# Side-chain replacements in a minibinder directed at FabZ

The target was the 3-hydroxyacyl-[acyl-carrier-protein] dehydratase FabZ from Planctomycetota.

Target sequence: MKSLTQEQIKEQIPHRDPFLWLDEVVEMNETSIHAKKLITDDLDVFRGHYPNFPILPGVLQCEAAFQAGAVLIAQILETGTGEVPVVTRLNNVQFRKMVRPGDTLDIEVELTEQLSNAFFLKGKVSVSGKVTVRLEFACSAANPSA

Starting minibinder sequence: SNFDDVVFLIYQRALELPPTGDSEKLYRFLGESDEVLAKQDSEITEKEAKAEVIKIYEEIKNS

Co-folded model of the target and the binder:
Amino acid sequence: MKSLTQEQIKEQIPHRDPFLWLDEVVEMNETSIHAKKLITDDLDVFRGHYPNFPILPGVLQCEAAFQAGAVLIAQILETGTGEVPVVTRLNNVQFRKMVRPGDTLDIEVELTEQLSNAFFLKGKVSVSGKVTVRLEFACSAANPSA
Amino acid sequence: SNFDDVVFLIYQRALELPPTGDSEKLYRFLGESDEVLAKQDSEITEKEAKAEVIKIYEEIKNS
């Protein structure tokens, strides 16, 4: 099991502010990752959704899971190939609870299968032990310049 | 979920909006599209939801 700071996450995936949805990796191994993101009230999305009642859109919770999956897959991919994971499919998404400023996302993603350059994952996002999103998704390793 | 393909459409369209510098269009799109996802199955079909998302995207892209 290992942990990553946000600076170490940036070494693994290309995402940057304002579209970096992971603060840290609490622990990970070869098949699972647990990351966290504090949802602050100054995030740009809250200017329009909704000015007097901020709610984090469900697709951004999915994005946090996708980024956690990308970190996990980066451990598997060969260094120097330029390959990055690209989300190719989303299944069985369930939005269960709203997320608001002050909430800390616990993002848990598990690699369930790998077939060549295709990766299959399950994700769960929770706040204070209560699930806010469940999803399944697939990624393919691809070279952006190819 | 009956709306898996709607969520994935929102994600794909979000990737086409610039997230760096001025992220207003991206986050406005995500917020407005979230309202489509909040509708009950009795209020909107999957096909209608996709059309709404595309309409929102085009209005924001062209604004």

All structures and binding effects described here were inferred by computation, not observed experimentally.

## The first helix

The first trial introduced V7T in the binder's first helix, where valine lay against target L90 and F95. Engineered into the starting design, the replacement was predicted to loosen binding greatly and was discarded. The variant could not be placed reliably on the target. Threonine resembles valine in shape, so the likely cost was a hydroxyl in nonpolar surroundings.

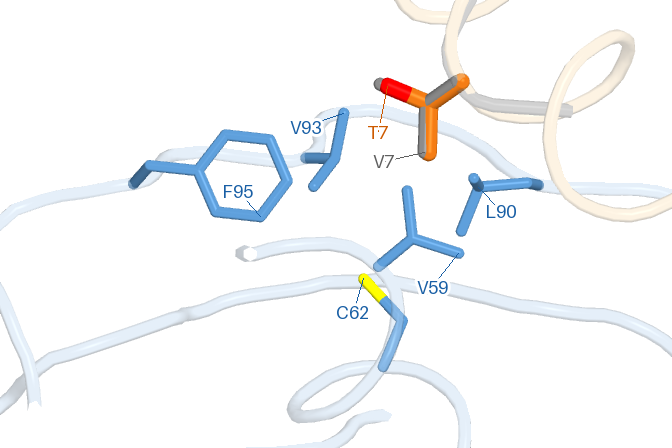
V7T, laid onto the earlier design's pose near target L90 and F95, with the old side chain gray, the new one orange and target residues blue. Only one of the repeated predictions is pictured each time, with dashes for its possible hydrogen bonds; the description keeps to bonds found in a majority of the models.

Y11V shortened a binder tyrosine that rested on target F66 and V87. With this replacement, the modelled hold on the target loosened, and the starting design remained the incumbent. No dependable pose emerged, but valine plausibly lacked the reach of the aromatic ring.

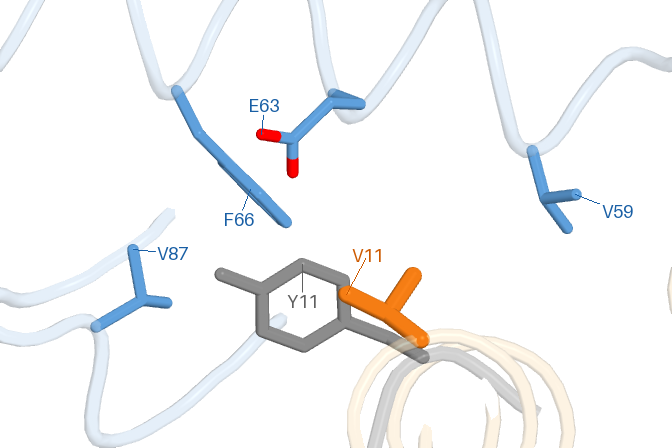
Y11V beside target V59, E63, F66 and V87.

P18L replaced a first-helix proline that had no consistent contact with the target. As a result, considerable predicted affinity was gained, and the variant became the incumbent. The leucine met target F19, probably burying additional hydrophobic surface. Removing proline may also have steadied the helix.

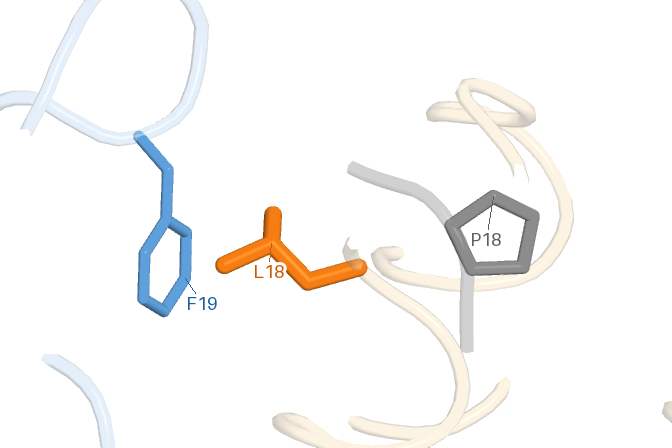
P18L beside target F19.

The next trial combined V7F, at the valine touching target L90 and F95, with L18I, at the leucine touching target F19. The binder so modified fell sharply in computed affinity and was set aside. Its placement was uncertain, and neither the bulk of phenylalanine nor the branching of isoleucine could be singled out.

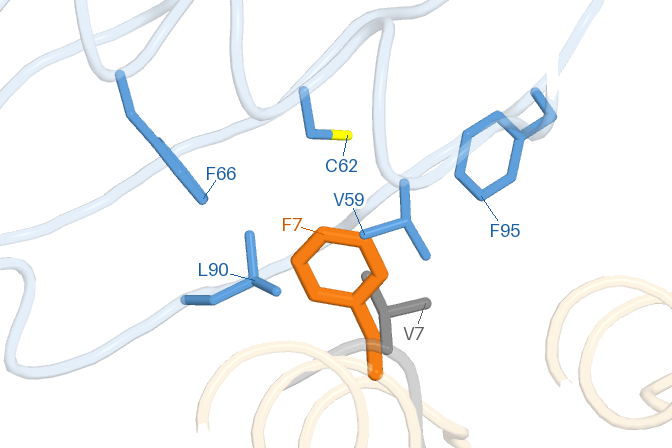
V7F among target V59, C62, F66, L90 and F95.

D4N neutralized a binder aspartate that contacted target N91 and N92 and hydrogen-bonded to the backbone of N92 and V93. In this case predicted binding got worse, so aspartate stayed. Asparagine kept the backbone bonds and the N91 contact but no longer packed against N92. A charged carboxylate may have been the stronger partner for backbone amides.

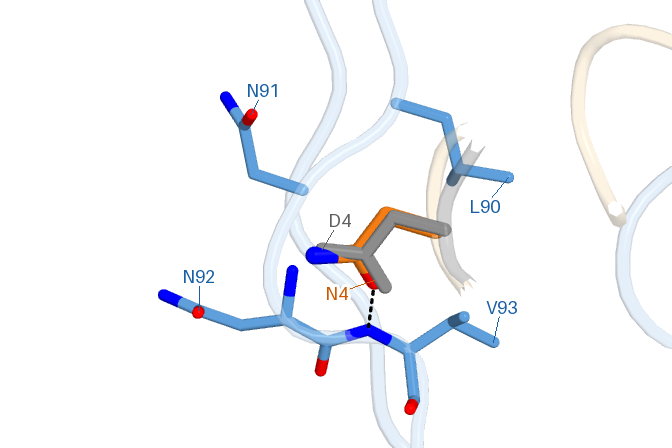
D4N alongside target N91, N92 and V93.

V7M lengthened the binder side chain seated against target L90 and F95. With methionine present, the hold was expected to loosen markedly, and valine was retained. Methionine kept both partners and also reached target V59 and C62. Elsewhere, binder S23 and Y27 gained contacts, while binder E35 lost its hydrogen bond to target Y50. These shifts suggested that extra bulk at position 7 disturbed the seating of the whole binder.

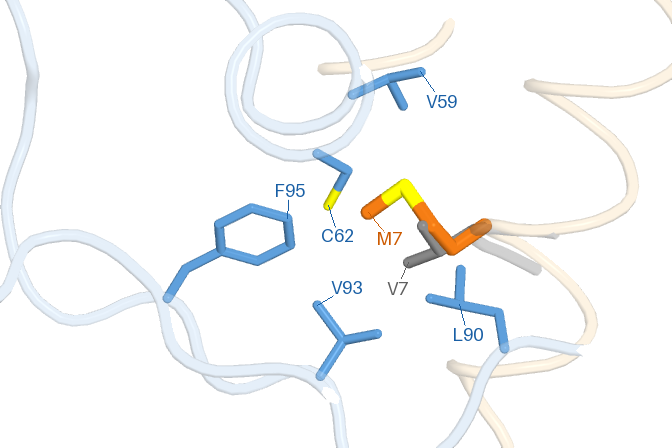
V7M among target V59, C62, L90 and F95.

## The middle of the second helix

Y27L removed a second-helix tyrosine that hydrogen-bonded to the backbone of target P18 and lay against target P18, F19, D44, V45 and L60. Built into the incumbent, it weakened predicted binding and was not kept. Leucine touched only D44 and V45, presumably because it could neither span the site nor supply the hydrogen bond.

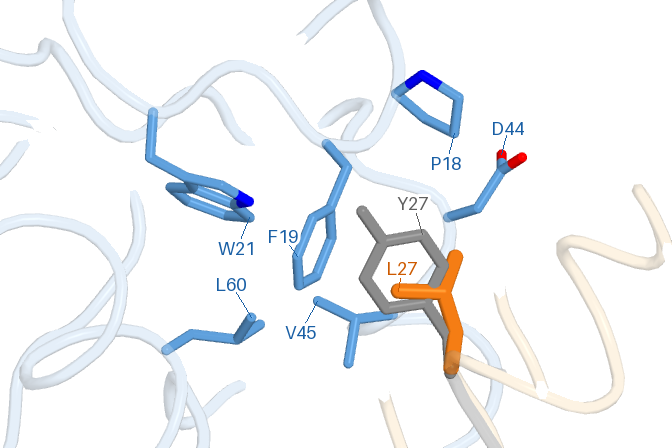
Y27L near target P18, F19, D44, V45 and L60.

Y27M exchanged the same broadly engaged tyrosine for a flexible chain. With methionine, the computed hold slackened greatly, and tyrosine again stayed. Only target D44 and V45 remained in contact, consistent with a need for a ring, although the contacts did not explain why methionine cost more than leucine.

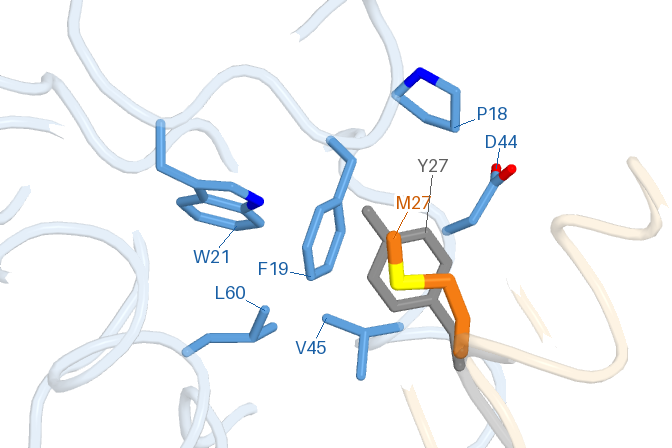
Y27M near target P18, F19, D44, V45 and L60.

One helical turn along, L30M altered the binder leucine that covered target V59 and L60. Much predicted affinity was lost as a result, and the incumbent stood. Methionine retained both partners, while binder S23 gained a hydrogen bond to target D44 and binder E35 lost its bond to target Y50. These changes did not clearly account for the loss, though leucine's branched shape may have fitted better.

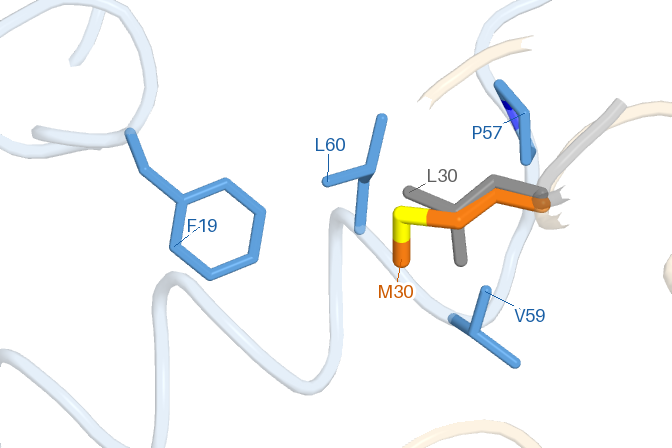
L30M beside target F19, P57, V59 and L60.

G31I added a side chain where the binder's backbone had hydrogen-bonded to target H49. Through this replacement the modelled affinity rose, giving a new incumbent. Isoleucine lay against target V45 and Y50, and binder Y11 reached target V59. The bond to H49 disappeared, as did the contacts of binder D34 with H49 and binder E35 with Y50. Nonpolar burial, perhaps with a firmer helix, apparently outweighed these losses.

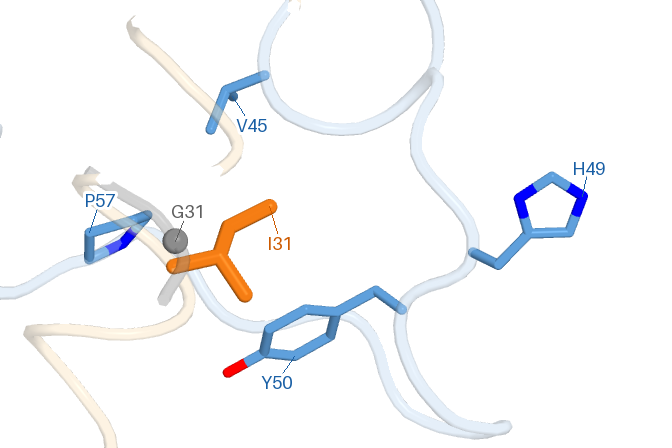
G31I among target V45, H49, Y50 and P57.

## The face formed by both helices

L18G and I31M together changed the binder leucine on target F19 and the isoleucine on target V45 and Y50. For this pair, predicted binding became much worse, and neither replacement was adopted. No trustworthy pose was obtained. Glycine could not have supplied leucine's packing, but its effect was inseparable from that of methionine.

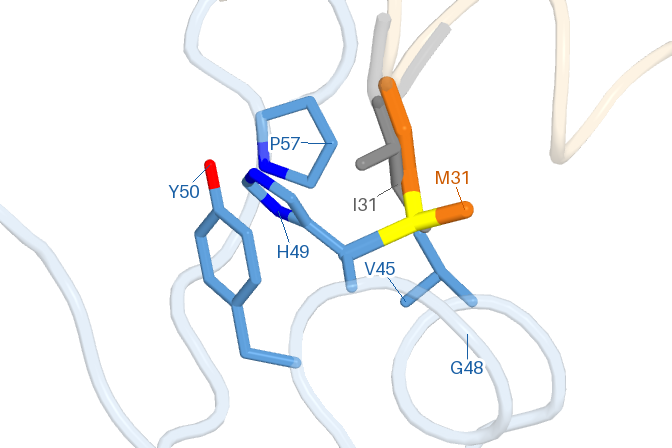
I31M near target V45, H49, Y50 and P57.

L30W enlarged the binder leucine that by then touched target P57, V59 and L60. Given tryptophan at this position, the hold was expected to weaken severely, so leucine remained. The variant had no well-defined placement. Together with L30M, this suggested a site sensitive to both size and shape.

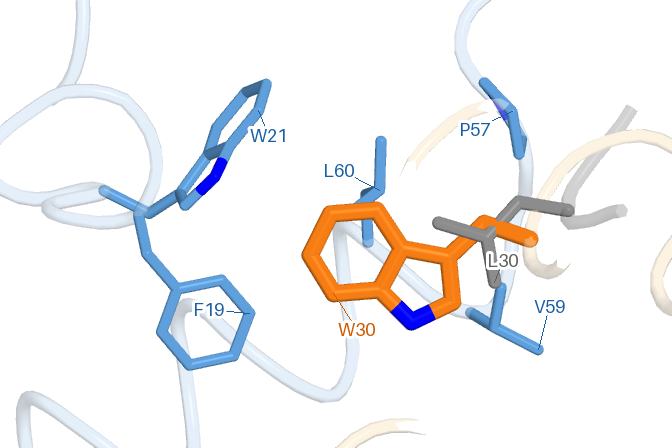
L30W near target F19, W21, P57, V59 and L60.

I31Y replaced the binder isoleucine on target V45 and Y50, while D34E extended an aspartate that touched target P57 and hydrogen-bonded to the backbone of G58. Introduced into the incumbent, the pair roughly preserved predicted binding and was not carried forward. Tyrosine contacted target V45, I55 and P57 and bonded to the I55 backbone, while glutamate kept the aspartate's interactions. Binder Y11 gained a hydrogen bond to target E63, and binder Y27 left target L60. Both replacements may have been tolerated, or their effects may have cancelled.

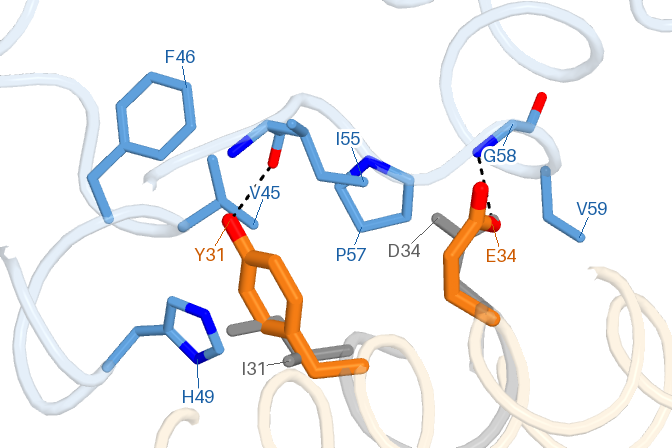
I31Y and D34E beside target V45, I55, P57 and G58.

L37Y changed a second-helix leucine that leaned on target F95. With tyrosine, the modelled hold loosened substantially, and the variant was dropped. The F95 contact persisted and binder Y11 gained a hydrogen bond to target E63, so the contacts left the decline unexplained.

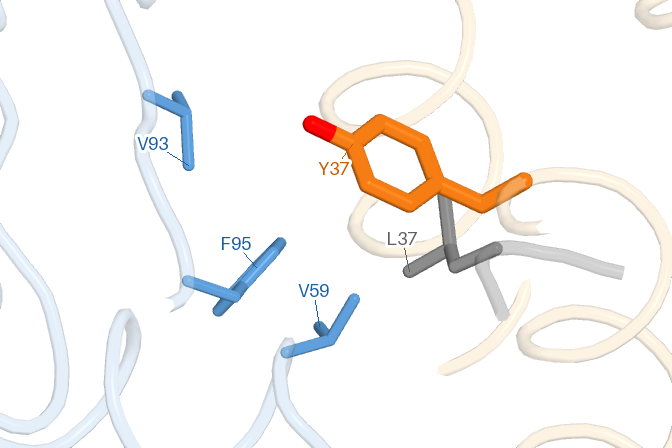
L37Y beside target V59, V93 and F95.

V7F, at the valine on target L90 and F95, was next paired with Y27F, at the tyrosine that touched target D44, V45 and L60 and bonded to the P18 backbone. The result was a large loss of computed affinity, leaving the incumbent in place. Binder F7 additionally reached target G58, V59 and C62, while F27 touched target P18, D44, V45 and L60 without the hydrogen bond. Binder Y11 and L37 parted from target V59 and F95, respectively. Crowding at position 7 would agree with V7M, although the missing hydroxyl could have contributed.

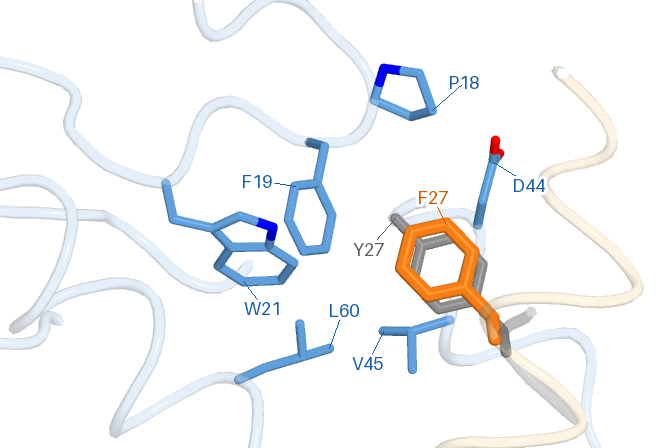
Y27F near target P18, D44, V45 and L60.

I31S put a small polar residue in place of the binder isoleucine on target V45 and Y50. When the binder was modified in this way, its predicted affinity fell, and isoleucine was kept. Serine touched only target H49, supporting the inference that this position benefited from a larger nonpolar surface.

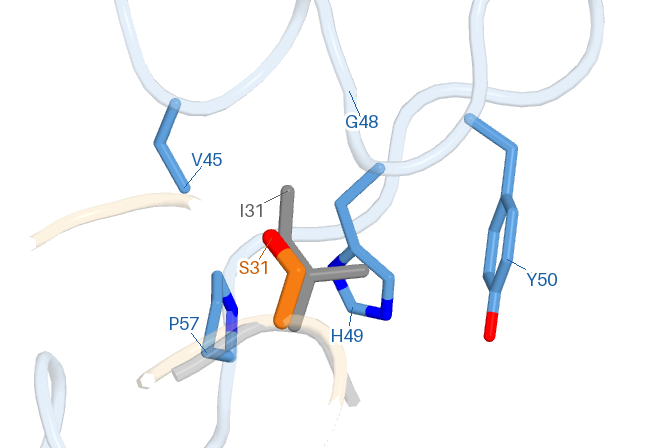
I31S among target V45, H49 and Y50.

Y11I removed the first-helix ring that lay across target V59, F66 and V87. Here modelled binding became far worse, and tyrosine was retained. Isoleucine kept V59 and F66 but missed V87. Although binder D4 and V7 gained contacts, binder F8 lost target R89 and binder L30 lost target P57 and V59. As with valine, a short branched side chain seemed unable to stand in for the ring.

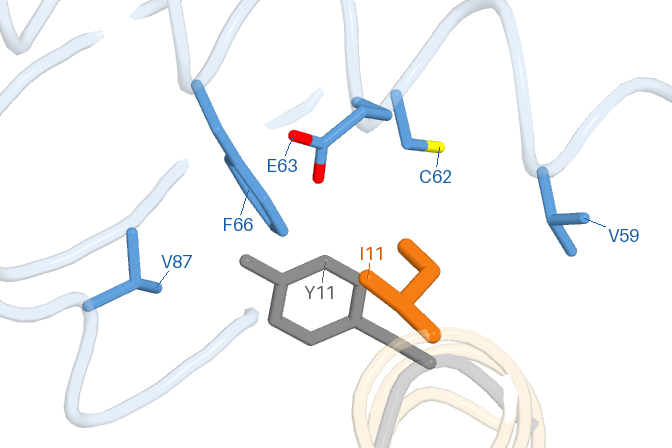
Y11I beside target V59, F66 and V87.

S23N changed a second-helix serine that only grazed target D44, and the accompanying Y27W enlarged the tyrosine that met target D44, V45, L60 and the P18 backbone. With both present, the hold was expected to tighten, and the variant became the incumbent. Tryptophan spread over target P18, F19, W21, D44, V45 and L60, hydrogen-bonding to D44 instead of P18. Asparagine merely brushed P18 and D44. The broader ring offered a plausible explanation, but neither replacement was tested alone.

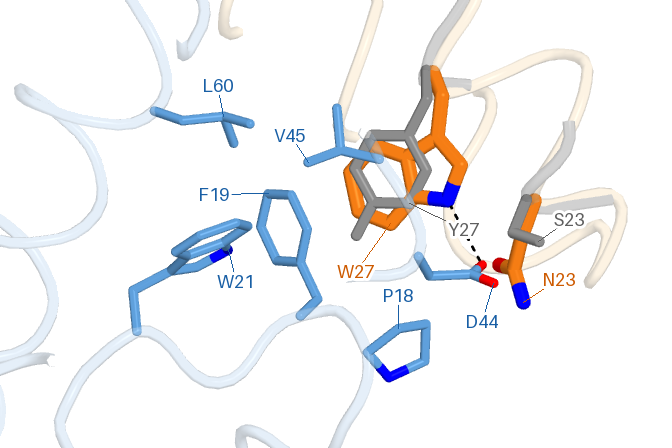
Y27W and S23N near target P18, F19, W21 and D44.

D4N, at the aspartate engaging target N91 and the backbone of N92 and V93, was combined with W27Y, at the tryptophan spanning the site around target W21 and D44. Engineered into the incumbent, the pair greatly loosened predicted binding and was rejected. Asparagine kept the backbone bonds and added packing against target N92, and binder I31 regained target V45. Tyrosine bonded to the target P18 backbone but gave up W21, L60 and the D44 hydrogen bond. D4N had been unfavorable alone, so the loss could not be assigned solely to the smaller ring.

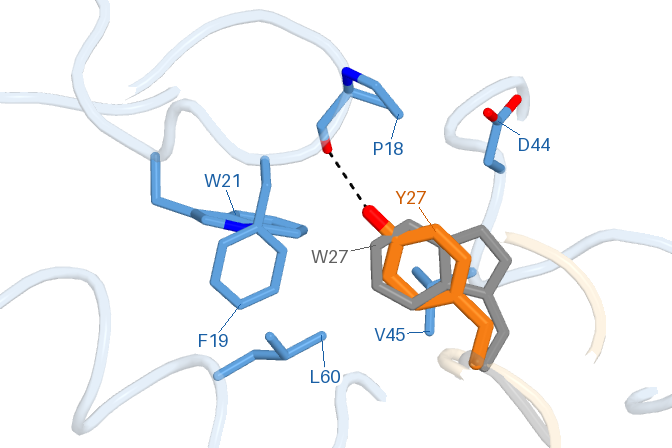
W27Y near target P18, F19, W21, D44 and L60.

## The interface as a whole

The best design carried P18L, S23N, Y27W and G31I. It was predicted to bind far better than the starting design, and its interface was modelled with confidence.

Final sequence: SNFDDVVFLIYQRALELLPTGDNEKLWRFLIESDEVLAKQDSEITEKEAKAEVIKIYEEIKNS

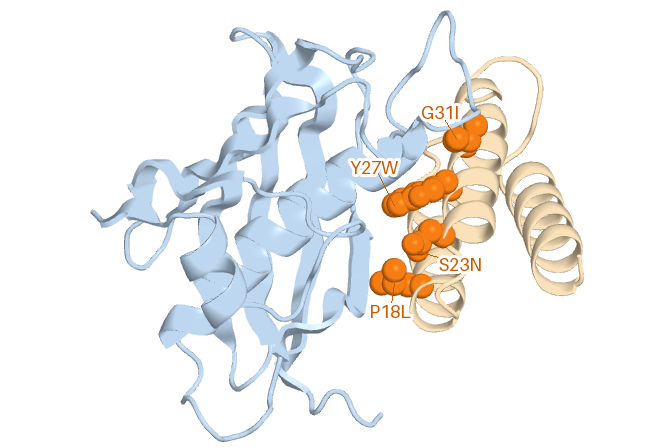
The final complex, with the target pale blue, the binder pale orange and side chains differing from the start as orange spheres.

On the binder's first helix, the predictions favored aspartate at position 4 for the backbone of target N92 and V93, a small nonpolar valine at 7 for L90 and F95, tyrosine at 11 for V59, F66 and V87, and leucine at 18 for F19. Binder F8, on target residues 87 to 90, and I10, on target V59, also formed part of the interface but were never varied.

On the second helix, they favored tryptophan at 27, introduced alongside asparagine at 23, for the broad site around target F19, W21 and D44. Leucine was preferred at 30 for target P57, V59 and L60, and at 37 for F95. Isoleucine suited position 31, where it finally lay against target H49 and Y50. Binder L26, never varied, adjoined target F19, and either acidic residue at 34 reached the backbone of target G58.

The predictions disfavored polarity or added bulk at 7, the neutral amide at 4, aliphatic substitutes for the rings at 11 and 27, glycine or serine at 31, methionine or tryptophan at 30, and tyrosine at 37. Overall, they favored adding nonpolar surface near target F19, V45 and Y50 while preserving the compact side chains already fitted against V59, L90 and F95.